Nanobody edits at a pocket of a Nudix hydrolase domain

A histidine at the start of a helix marked the binding site, where it bordered a pocket lined with glycines and nonpolar side chains. The target was a Nudix hydrolase domain-containing protein from the Terrabacteria group, and the binder was a nanobody. All structures and binding effects reported here were computed, and none was measured.

Target sequence: MTTNKDYIRYIREKVGQDLIFLNFAGGIVYNERNEILLQKRGDRNEWGLPGGAMELGESLEETAKREILEETGLNVEVEHLIGVYSKYSGEFPNGDKAQTITHCFQCKPIDGELTVDGIETLDLKYFPIDQIPKLFTKQHEDALEDWLSKRKGVFR

Starting nanobody sequence: QVQLVESGGGLAKPGGSLRLSCVATGTFVSDYVAGWYRQAPGKDRELVAEIDVKGDAKYADSVKGRFTISRDDAKNAVYLQMSDLKSEDTAVYYCNISDKPTGDLGWGGNSYWGQGTRVTVSS

Modelled complex:
Amino acid sequence: MTTNKDYIRYIREKVGQDLIFLNFAGGIVYNERNEILLQKRGDRNEWGLPGGAMELGESLEETAKREILEETGLNVEVEHLIGVYSKYSGEFPNGDKAQTITHCFQCKPIDGELTVDGIETLDLKYFPIDQIPKLFTKQHEDALEDWLSKRKGVFR
Amino acid sequence: QVQLVESGGGLAKPGGSLRLSCVATGTFVSDYVAGWYRQAPGKDRELVAEIDVKGDAKYADSVKGRFTISRDDAKNAVYLQMSDLKSEDTAVYYCNISDKPTGDLGWGGNSYWGQGTRVTVSS
Repeated sequence: MTTNKDYIRYIREKVGQDLIFLNFAGGIVYNERNEILLQKRGDRNEWGLPGGAMELGESLEETAKREILEETGLNVEVEHLIGVYSKYSGEFPNGDKAQTITHCFQCKPIDGELTVDGIETLDLKYFPIDQIPKLFTKQHEDALEDWLSKRKGVFR
Repeated sequence: QVQLVESGGGLAKPGGSLRLSCVATGTFVSDYVAGWYRQAPGKDRELVAEIDVKGDAKYADSVKGRFTISRDDAKNAVYLQMSDLKSEDTAVYYCNISDKPTGDLGWGGNSYWGQGTRVTVSS
């Protein structure tokens, strides 16, 4: 495999638009005030958790750390699994279909500085729990609900 | 390492024309809904035009009949032809590509932005 950052494009060349499983990892990054880090991906207040697609050769922990570092500038410690959310699916505008297997971890910043790249990430902000906006995907809202309820290792 | 590079902005007089270009690297524009947005000083970024993977375009009311969005998948590019320019078209123009999926793809849905190209319309 010649690219380790684009497994989705690679597998689509092999399988076309068929429904396939795709694996993702990321998580809730929290600070000492128990606020959570959200990433703004669009102009219309579309906030969500940092994370992204698993690449061949990675563990889920490595995927979460890499994606969080790339998207936020922070190195994190992965503390535990909040949950796995495995029954969501959708269709891309080009007709590709996927069922997602999403792994959400609780993460604690170790070092780094919040960095907004202006390309994928338009804003980064820690939110107090009572000020968390609506998240752009039900998967992230499920993970947030499980985390707020102090659940660990949820499988849905 | 997806990058979108806009070009073609600059100074124009009212009634003039400009053509904006957006070239992508690290991904294929053909997989996305592509669009142009603009942001005037002190205002929110607003949609100007978008074009889906089938080539169907939608426009903001303020630019209908004056602007045309197009895509060239072979060049991995998105264009905005702007004609009959007005002072209210002054803004930084941003290229965007976005999955805009149906259903719920979570982190599988992606959106990428360019750094912007400035358009100034004044006499």

Residues are numbered sequentially along each chain, not by an antibody scheme. In the starting model, the binder's CDR3 placed Trp107 in the pocket beside target His140, Leu105 against target Phe92, and Asp104 near target Gln139. Each trial edited the incumbent, the best design up to that point, and was compared with it.

Trial 1. The CDR3 edits S98D, D99E and G103I were predicted to destabilize binding. Binder Glu99 formed a salt bridge with target Lys5 but left Pro93, Asp98 only grazed target Arg44, and the Ile103 backbone bonded to target Thr137. Binder Asp104 lost its backbone pairing with target Ser89 and its side-chain hold on Gln139, which may have outweighed these gains.

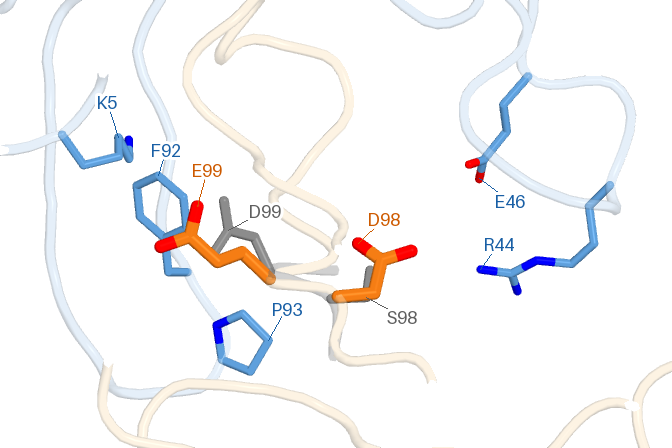
D99E and S98D near target Lys5, Arg44, Phe92 and Pro93, with old side chains in gray, new ones in orange and target residues in blue. Each close-up shows one of several predicted models, with close polar atoms joined by dashes; only those that persist from model to model count as bonds in the text.

Trial 2. With T27W in CDR1, predicted affinity worsened. The binder's threonine had made no steady contact, and the tryptophan merely brushed target Arg9, while binder Tyr112 lost its packing on target Ile119. These small changes did not clearly explain the result.

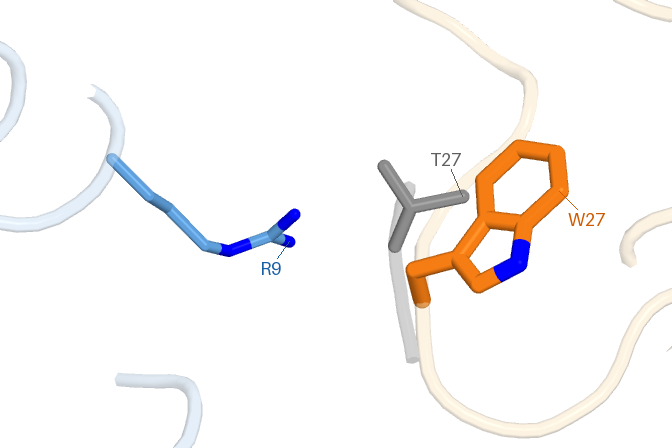
T27W beside target Arg9.

Trial 3. Once D99N was made in CDR3, the binder was expected to bind more tightly, and the edit was carried forward. Asparagine packed on target Phe92 and Pro93 as aspartate had, so the benefit plausibly came from removing a charge beside nonpolar rings while keeping the shape. Nearby, binder Pro101 gained packing on Phe92, and binder Lys100 formed a salt bridge with target Glu46.

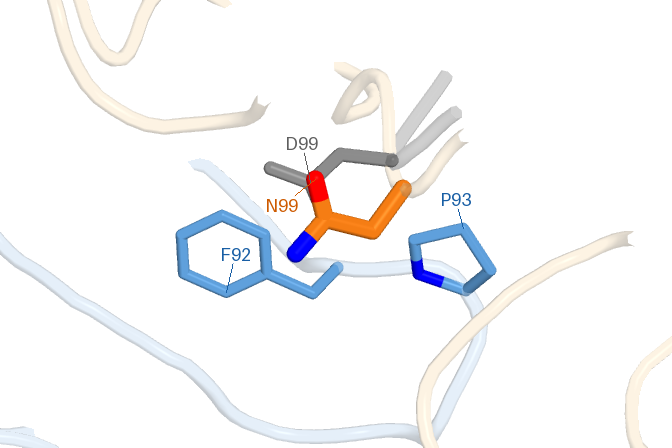
D99N with target Phe92 and Pro93.

Trial 4. The D104S, G106V and S111R mutant, edited wholly in CDR3, was predicted to bind far less avidly than the incumbent. Binder Asp104 had hydrogen-bonded to target Ser89, Lys138 and Gln139, whereas serine bonded only through its backbone, to Thr137 and Gln139. Val106 packed on the target from Phe136 to His140, where glycine had hardly reached, and Arg111 loosened the contact with target Gly42. The weakened polar network was a likely cause, though no edit was isolated.

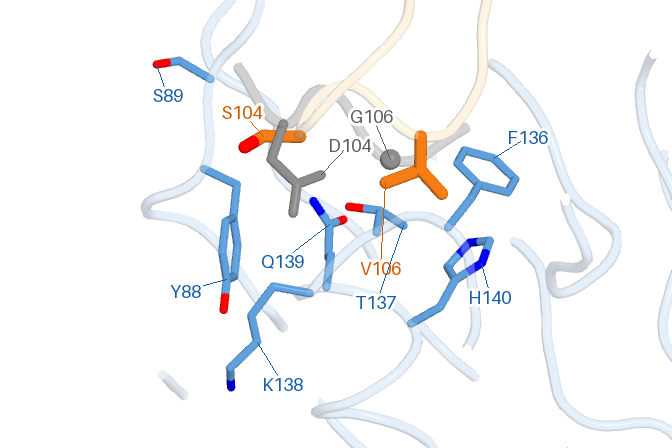
D104S and G106V with target Tyr88, Ser89 and Phe136 through His140.

Trial 5. On this prediction, S98L, D104A and W107D in CDR3 made binding much weaker. The variant could not be placed reliably on the target, so its contacts were unknown. It lacked both the Asp104 carboxylate and the Trp107 ring, which had filled the pocket and hydrogen-bonded to target His140 and the Leu49 backbone. Aspartate would be a poor occupant of such a largely nonpolar space.

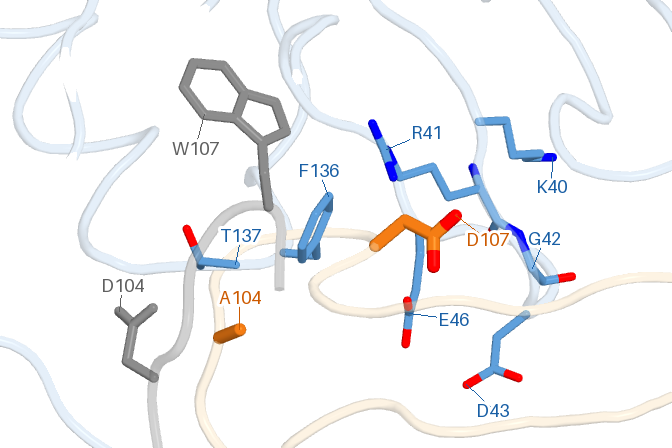
W107D and D104A laid onto the incumbent's pose, with target Lys40 through Asp43, Glu46, Phe136 and Thr137.

Trial 6. Bearing F28W in CDR1 and G106S and W107N in CDR3, the binder was modelled to bind far less strongly. Binder Trp28 lay on target Arg9 as phenylalanine had, and Ser106 added hydrogen bonds to target Thr100 and Thr102. Asn107, however, retained only target Phe24 from the tryptophan's pocket, and binder Asp104 lost bonds to target Lys138 and Gln139. New polar contacts apparently could not compensate.

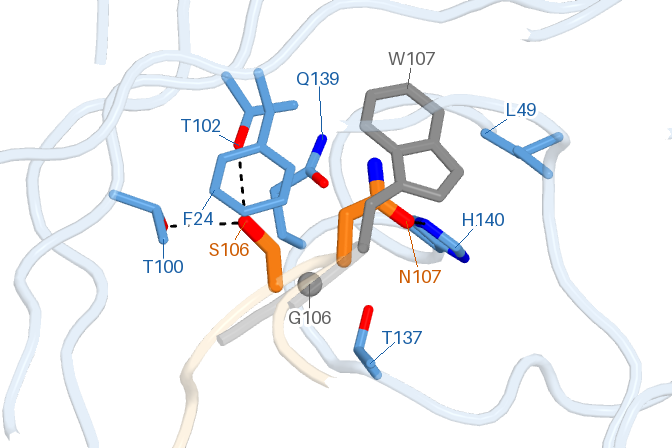
W107N and G106S with target Phe24, Leu49, Thr100, Thr102 and His140.

Trial 7. The CDR3 edits S98H, N110K and S111R were computed to stabilize binding, and all were carried forward. Binder Lys110 made a salt bridge with target Glu120, which asparagine had only skimmed, although it also approached the like-charged Arg41. Arg111 traded packing on target Gly42 for a salt bridge with Glu46, which binder Lys100 gave up. His98 had no steady partner. Charge pairing with the acidic rim probably helped, but the credit belonged to the group.

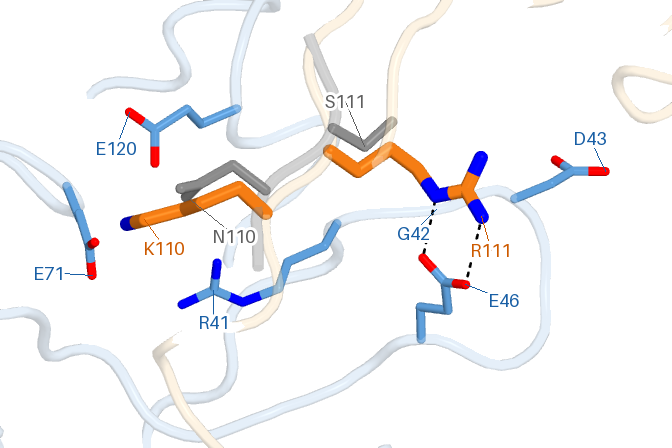
S111R and N110K with target Arg41, Gly42, Glu46 and Glu120.

Trial 8. After P101A, D104N and Y112D in CDR3, predicted affinity worsened sharply. The binder shifted on the target, and Asp112 paired with target Arg9, whereas tyrosine had rested on Ile119 and Glu120. Binder Ala101 still met target Phe92, but Asn104 lost the aspartate's bonds to the backbone of target Lys138 and Gln139. Either loss of contact could have unsettled the pose.

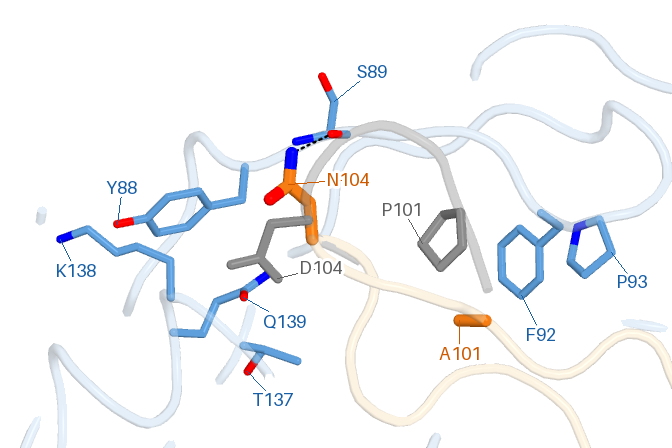
D104N and P101A with target Tyr88, Ser89, Phe92, Lys138 and Gln139.

Trial 9. With K100R, G109A and R111S in CDR3, the binder was expected to bind more tightly, and this variant became the incumbent. Where lysine had only grazed target Pro93, binder Arg100 formed a salt bridge with target Asp43 and packed on Arg44 despite their like charges. The Ala109 backbone bonded to target Arg41. The restored Ser111 gave up target Glu46 but packed on Gly42 and bonded to the Asp43 backbone, and binder His98 settled on Asp43. Together, the edits seemed to improve the fit around this target loop.

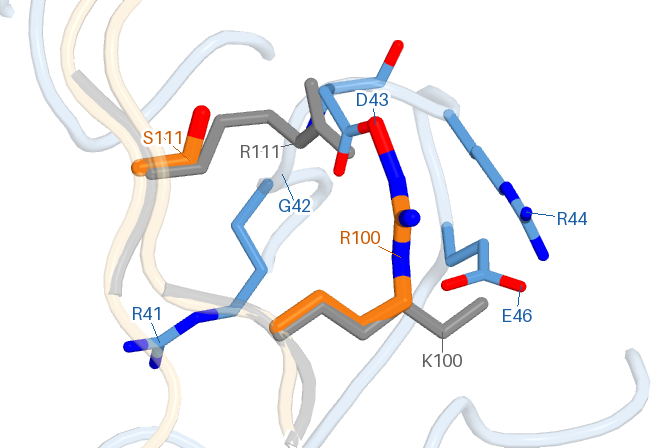
R111S and K100R with target Arg41 through Arg44 and Glu46.

Trial 10. The mutant carrying D31N in CDR1, V53M in CDR2 and R100I in CDR3 was predicted to bind far less avidly than the incumbent. Binder Asn31 lost the aspartate's salt bridge with target Arg9 and hydrogen bond to Asn94. Ile100 could not pair with target Asp43, and binder His98 and Ser111 also let go of it. Met53 kept valine's contacts with target Pro93 and Asn94, so the lost charges were the likelier cause.

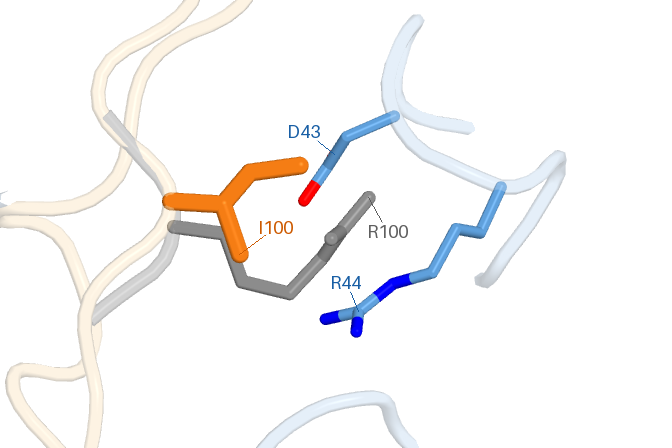
R100I with target Asp43 and Arg44.

Trial 11. By prediction, D31N in CDR1 with P101Y and L105Y in CDR3 made binding much weaker. Binder Asn31 held target Asn94 but not Arg9. Tyr101 spread across target Glu91 to Pro93, and Tyr105 bonded to the backbone of target Gly90 and Ala98 while losing leucine's packing on Glu91 and Thr100. The larger rings may have displaced CDR3, since binder Arg100 lost its salt bridge with target Asp43.

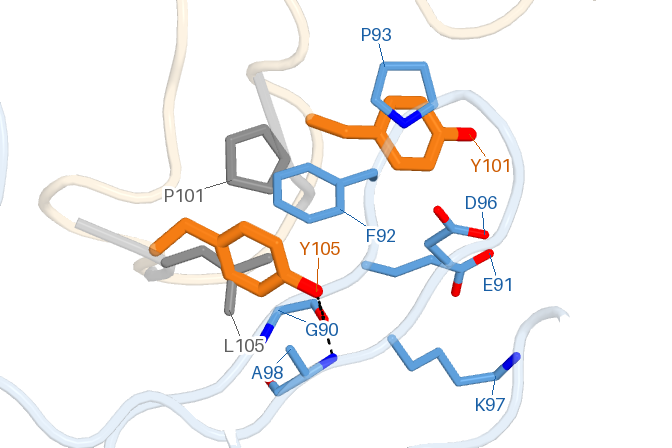
L105Y and P101Y with target Gly90 through Pro93 and Ala98.

Trial 12. Bearing V33R in CDR1 and L105A and W107L in CDR3, the binder was modelled to bind far less strongly. Binder Arg33 stayed on target Pro93, but Ala105 no longer reached target Gly90, Phe92 or Ala98. Leu107 touched only target Phe24, Gly51 and Thr102, and could not form the indole's hydrogen bonds. Nonpolar character without sufficient size appeared inadequate here.

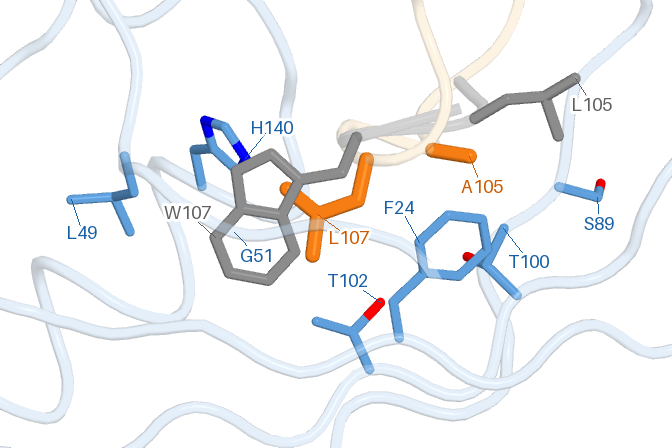
W107L and L105A with target Phe24, Gly51, Ser89, Thr100 and Thr102.

Trial 13. D31E in CDR1, with R100Y and W107S in CDR3, was computed to destabilize binding severely. Binder Glu31 kept the salt bridge with target Arg9 but lost Asn94. Tyr100 exchanged target Asp43 and Arg44 for Glu46 and Phe136. Ser107 met only target Phe24 and Thr102, and binder Asp104 lost bonds to target Thr137 and Lys138. The largely vacated pocket was again a probable contributor.

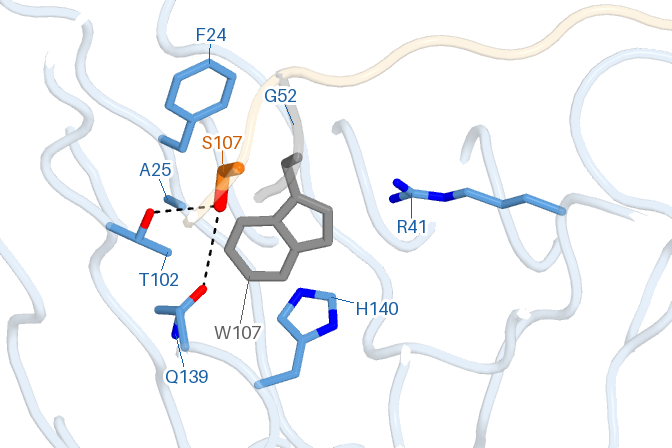
W107S with target Phe24, Ala25, Gly52, Thr102 and His140.

Trial 14. With T102L, G108F and Y112Q in CDR3, predicted affinity fell steeply. Binder Leu102 preserved the backbone pairing with target Glu91. Phe108 packed on target Ile8, Leu22, Phe24, Phe92 and Ala98, far beyond glycine's reach, while Gln112 bonded to target Glu120 but left Ile119. Binder His98 and Arg100 lost their hold on target Asp43, suggesting that the added packing came at the expense of the loop's fit.

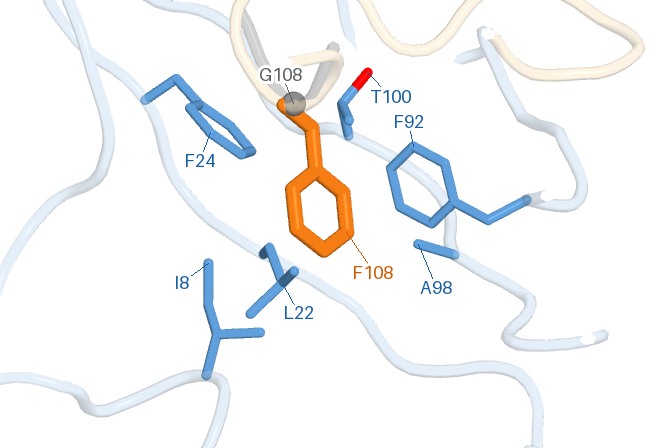
G108F with target Ile8, Leu22, Phe24, Phe92 and Ala98.

Trial 15. Once S30G was made in CDR1 and T102N and D104S in CDR3, the binder was expected to bind more loosely. Binder Asn102 kept the backbone pairing with target Glu91, and this time Ser104 reproduced the aspartate's hydrogen bonds. Gly30 gave up a faint contact with target Asn94, and neighboring binder Phe28 and Asp31 lost their grip on target Arg9. Either the CDR1 change or the missing charge at binder position 104 might explain the decline.

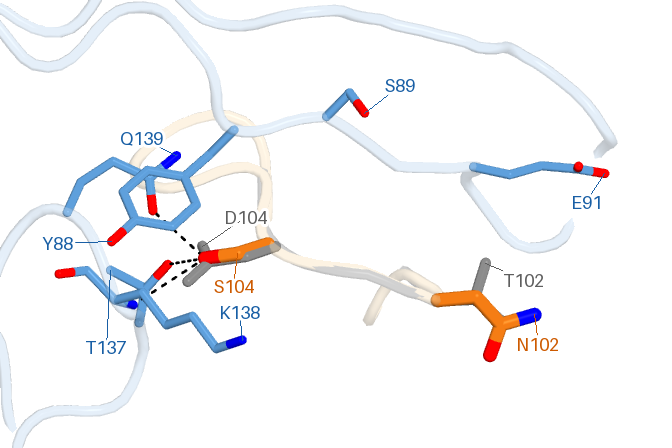
D104S and T102N with target Ser89, Glu91 and Thr137 through Gln139.

Trial 16. The mutant with F28R in CDR1 and N99G and L105I in CDR3 was predicted to bind far less avidly than the incumbent. Binder Arg28 abandoned target Arg9, perhaps through repulsion, and Gly99 lacked a side chain to cover target Phe92 and Pro93. The β-branched Ile105 lost leucine's contacts with target Ser89, Glu91 and Ala98. The salt bridges from binder Asp31 and Arg100 also disappeared, leaving several possible causes.

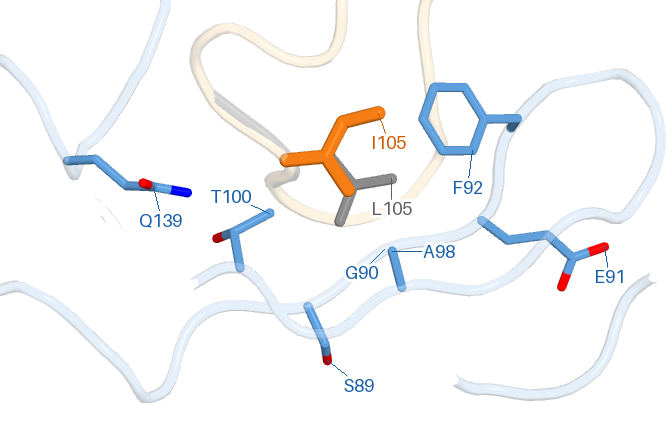
L105I with target Ser89 through Phe92, Ala98 and Thr100.

Trial 17. On this prediction, D104F alone in CDR3 made binding much weaker. The binder's phenylalanine packed on target Tyr88 and Lys138 and kept the backbone bonds to Ser89 and Gln139, but lost the side-chain hydrogen bonds to Thr137, Lys138 and Gln139. The start of a helix exposes backbone amides and a partial positive charge, which probably suited a carboxylate much better than a bulky nonpolar ring.

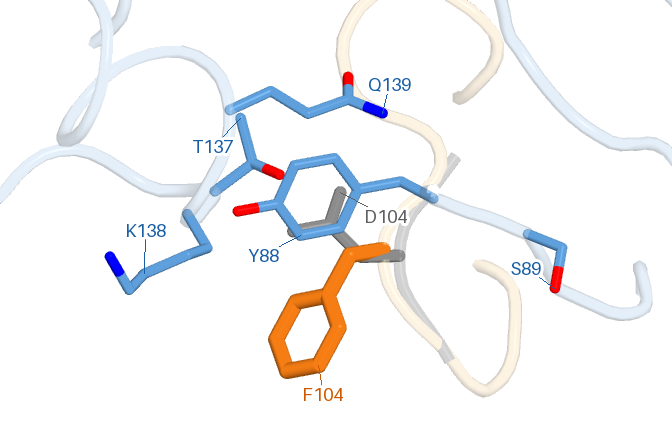
D104F with target Tyr88, Ser89 and Thr137 through Gln139.

The best design overall came from trial 9 and differed from the start by S98H, D99N, K100R, G109A and N110K. It was predicted to bind far better than the starting nanobody, with a confidently modelled interface.

Final nanobody sequence: QVQLVESGGGLAKPGGSLRLSCVATGTFVSDYVAGWYRQAPGKDRELVAEIDVKGDAKYADSVKGRFTISRDDAKNAVYLQMSDLKSEDTAVYYCNIHNRPTGDLGWGAKSYWGQGTRVTVSS

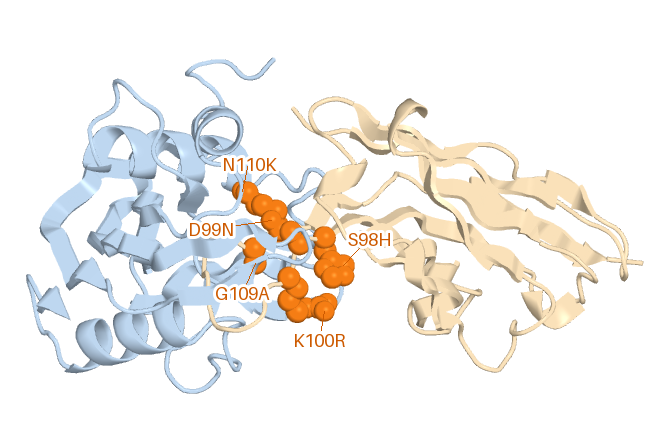
The final complex, with the target in pale blue, the binder in pale orange and side chains that differ from the start as orange spheres.

The predictions favored a CDR3 built around binder Asp104, Leu105 and Trp107. Position 104 needed a small, preferably acidic hydrogen-bond acceptor for target Thr137 to Gln139. Leucine at 105 suited the surface around target Gly90 and Phe92, and tryptophan at 107 supplied both bulk and hydrogen bonding for the His140 pocket. Every variant that replaced any of these fared worse, although only position 104 was tested alone.

Around that core, the models favored neutral Asn99 against target Phe92 and Pro93, Arg100 and Ser111 at target Asp43, and Lys110 at target Glu120. Binder Tyr112 and framework Trp113 held the target loop at Ile119, while binder Phe28 and Asp31 engaged target Arg9. Apart from Asn99, these preferences rested on grouped edits or contacts alone. The predictions argued against a negative charge at binder position 99, a smaller side chain at 107, and added bulk in CDR3 that gained packing at the cost of existing hydrogen bonds and salt bridges.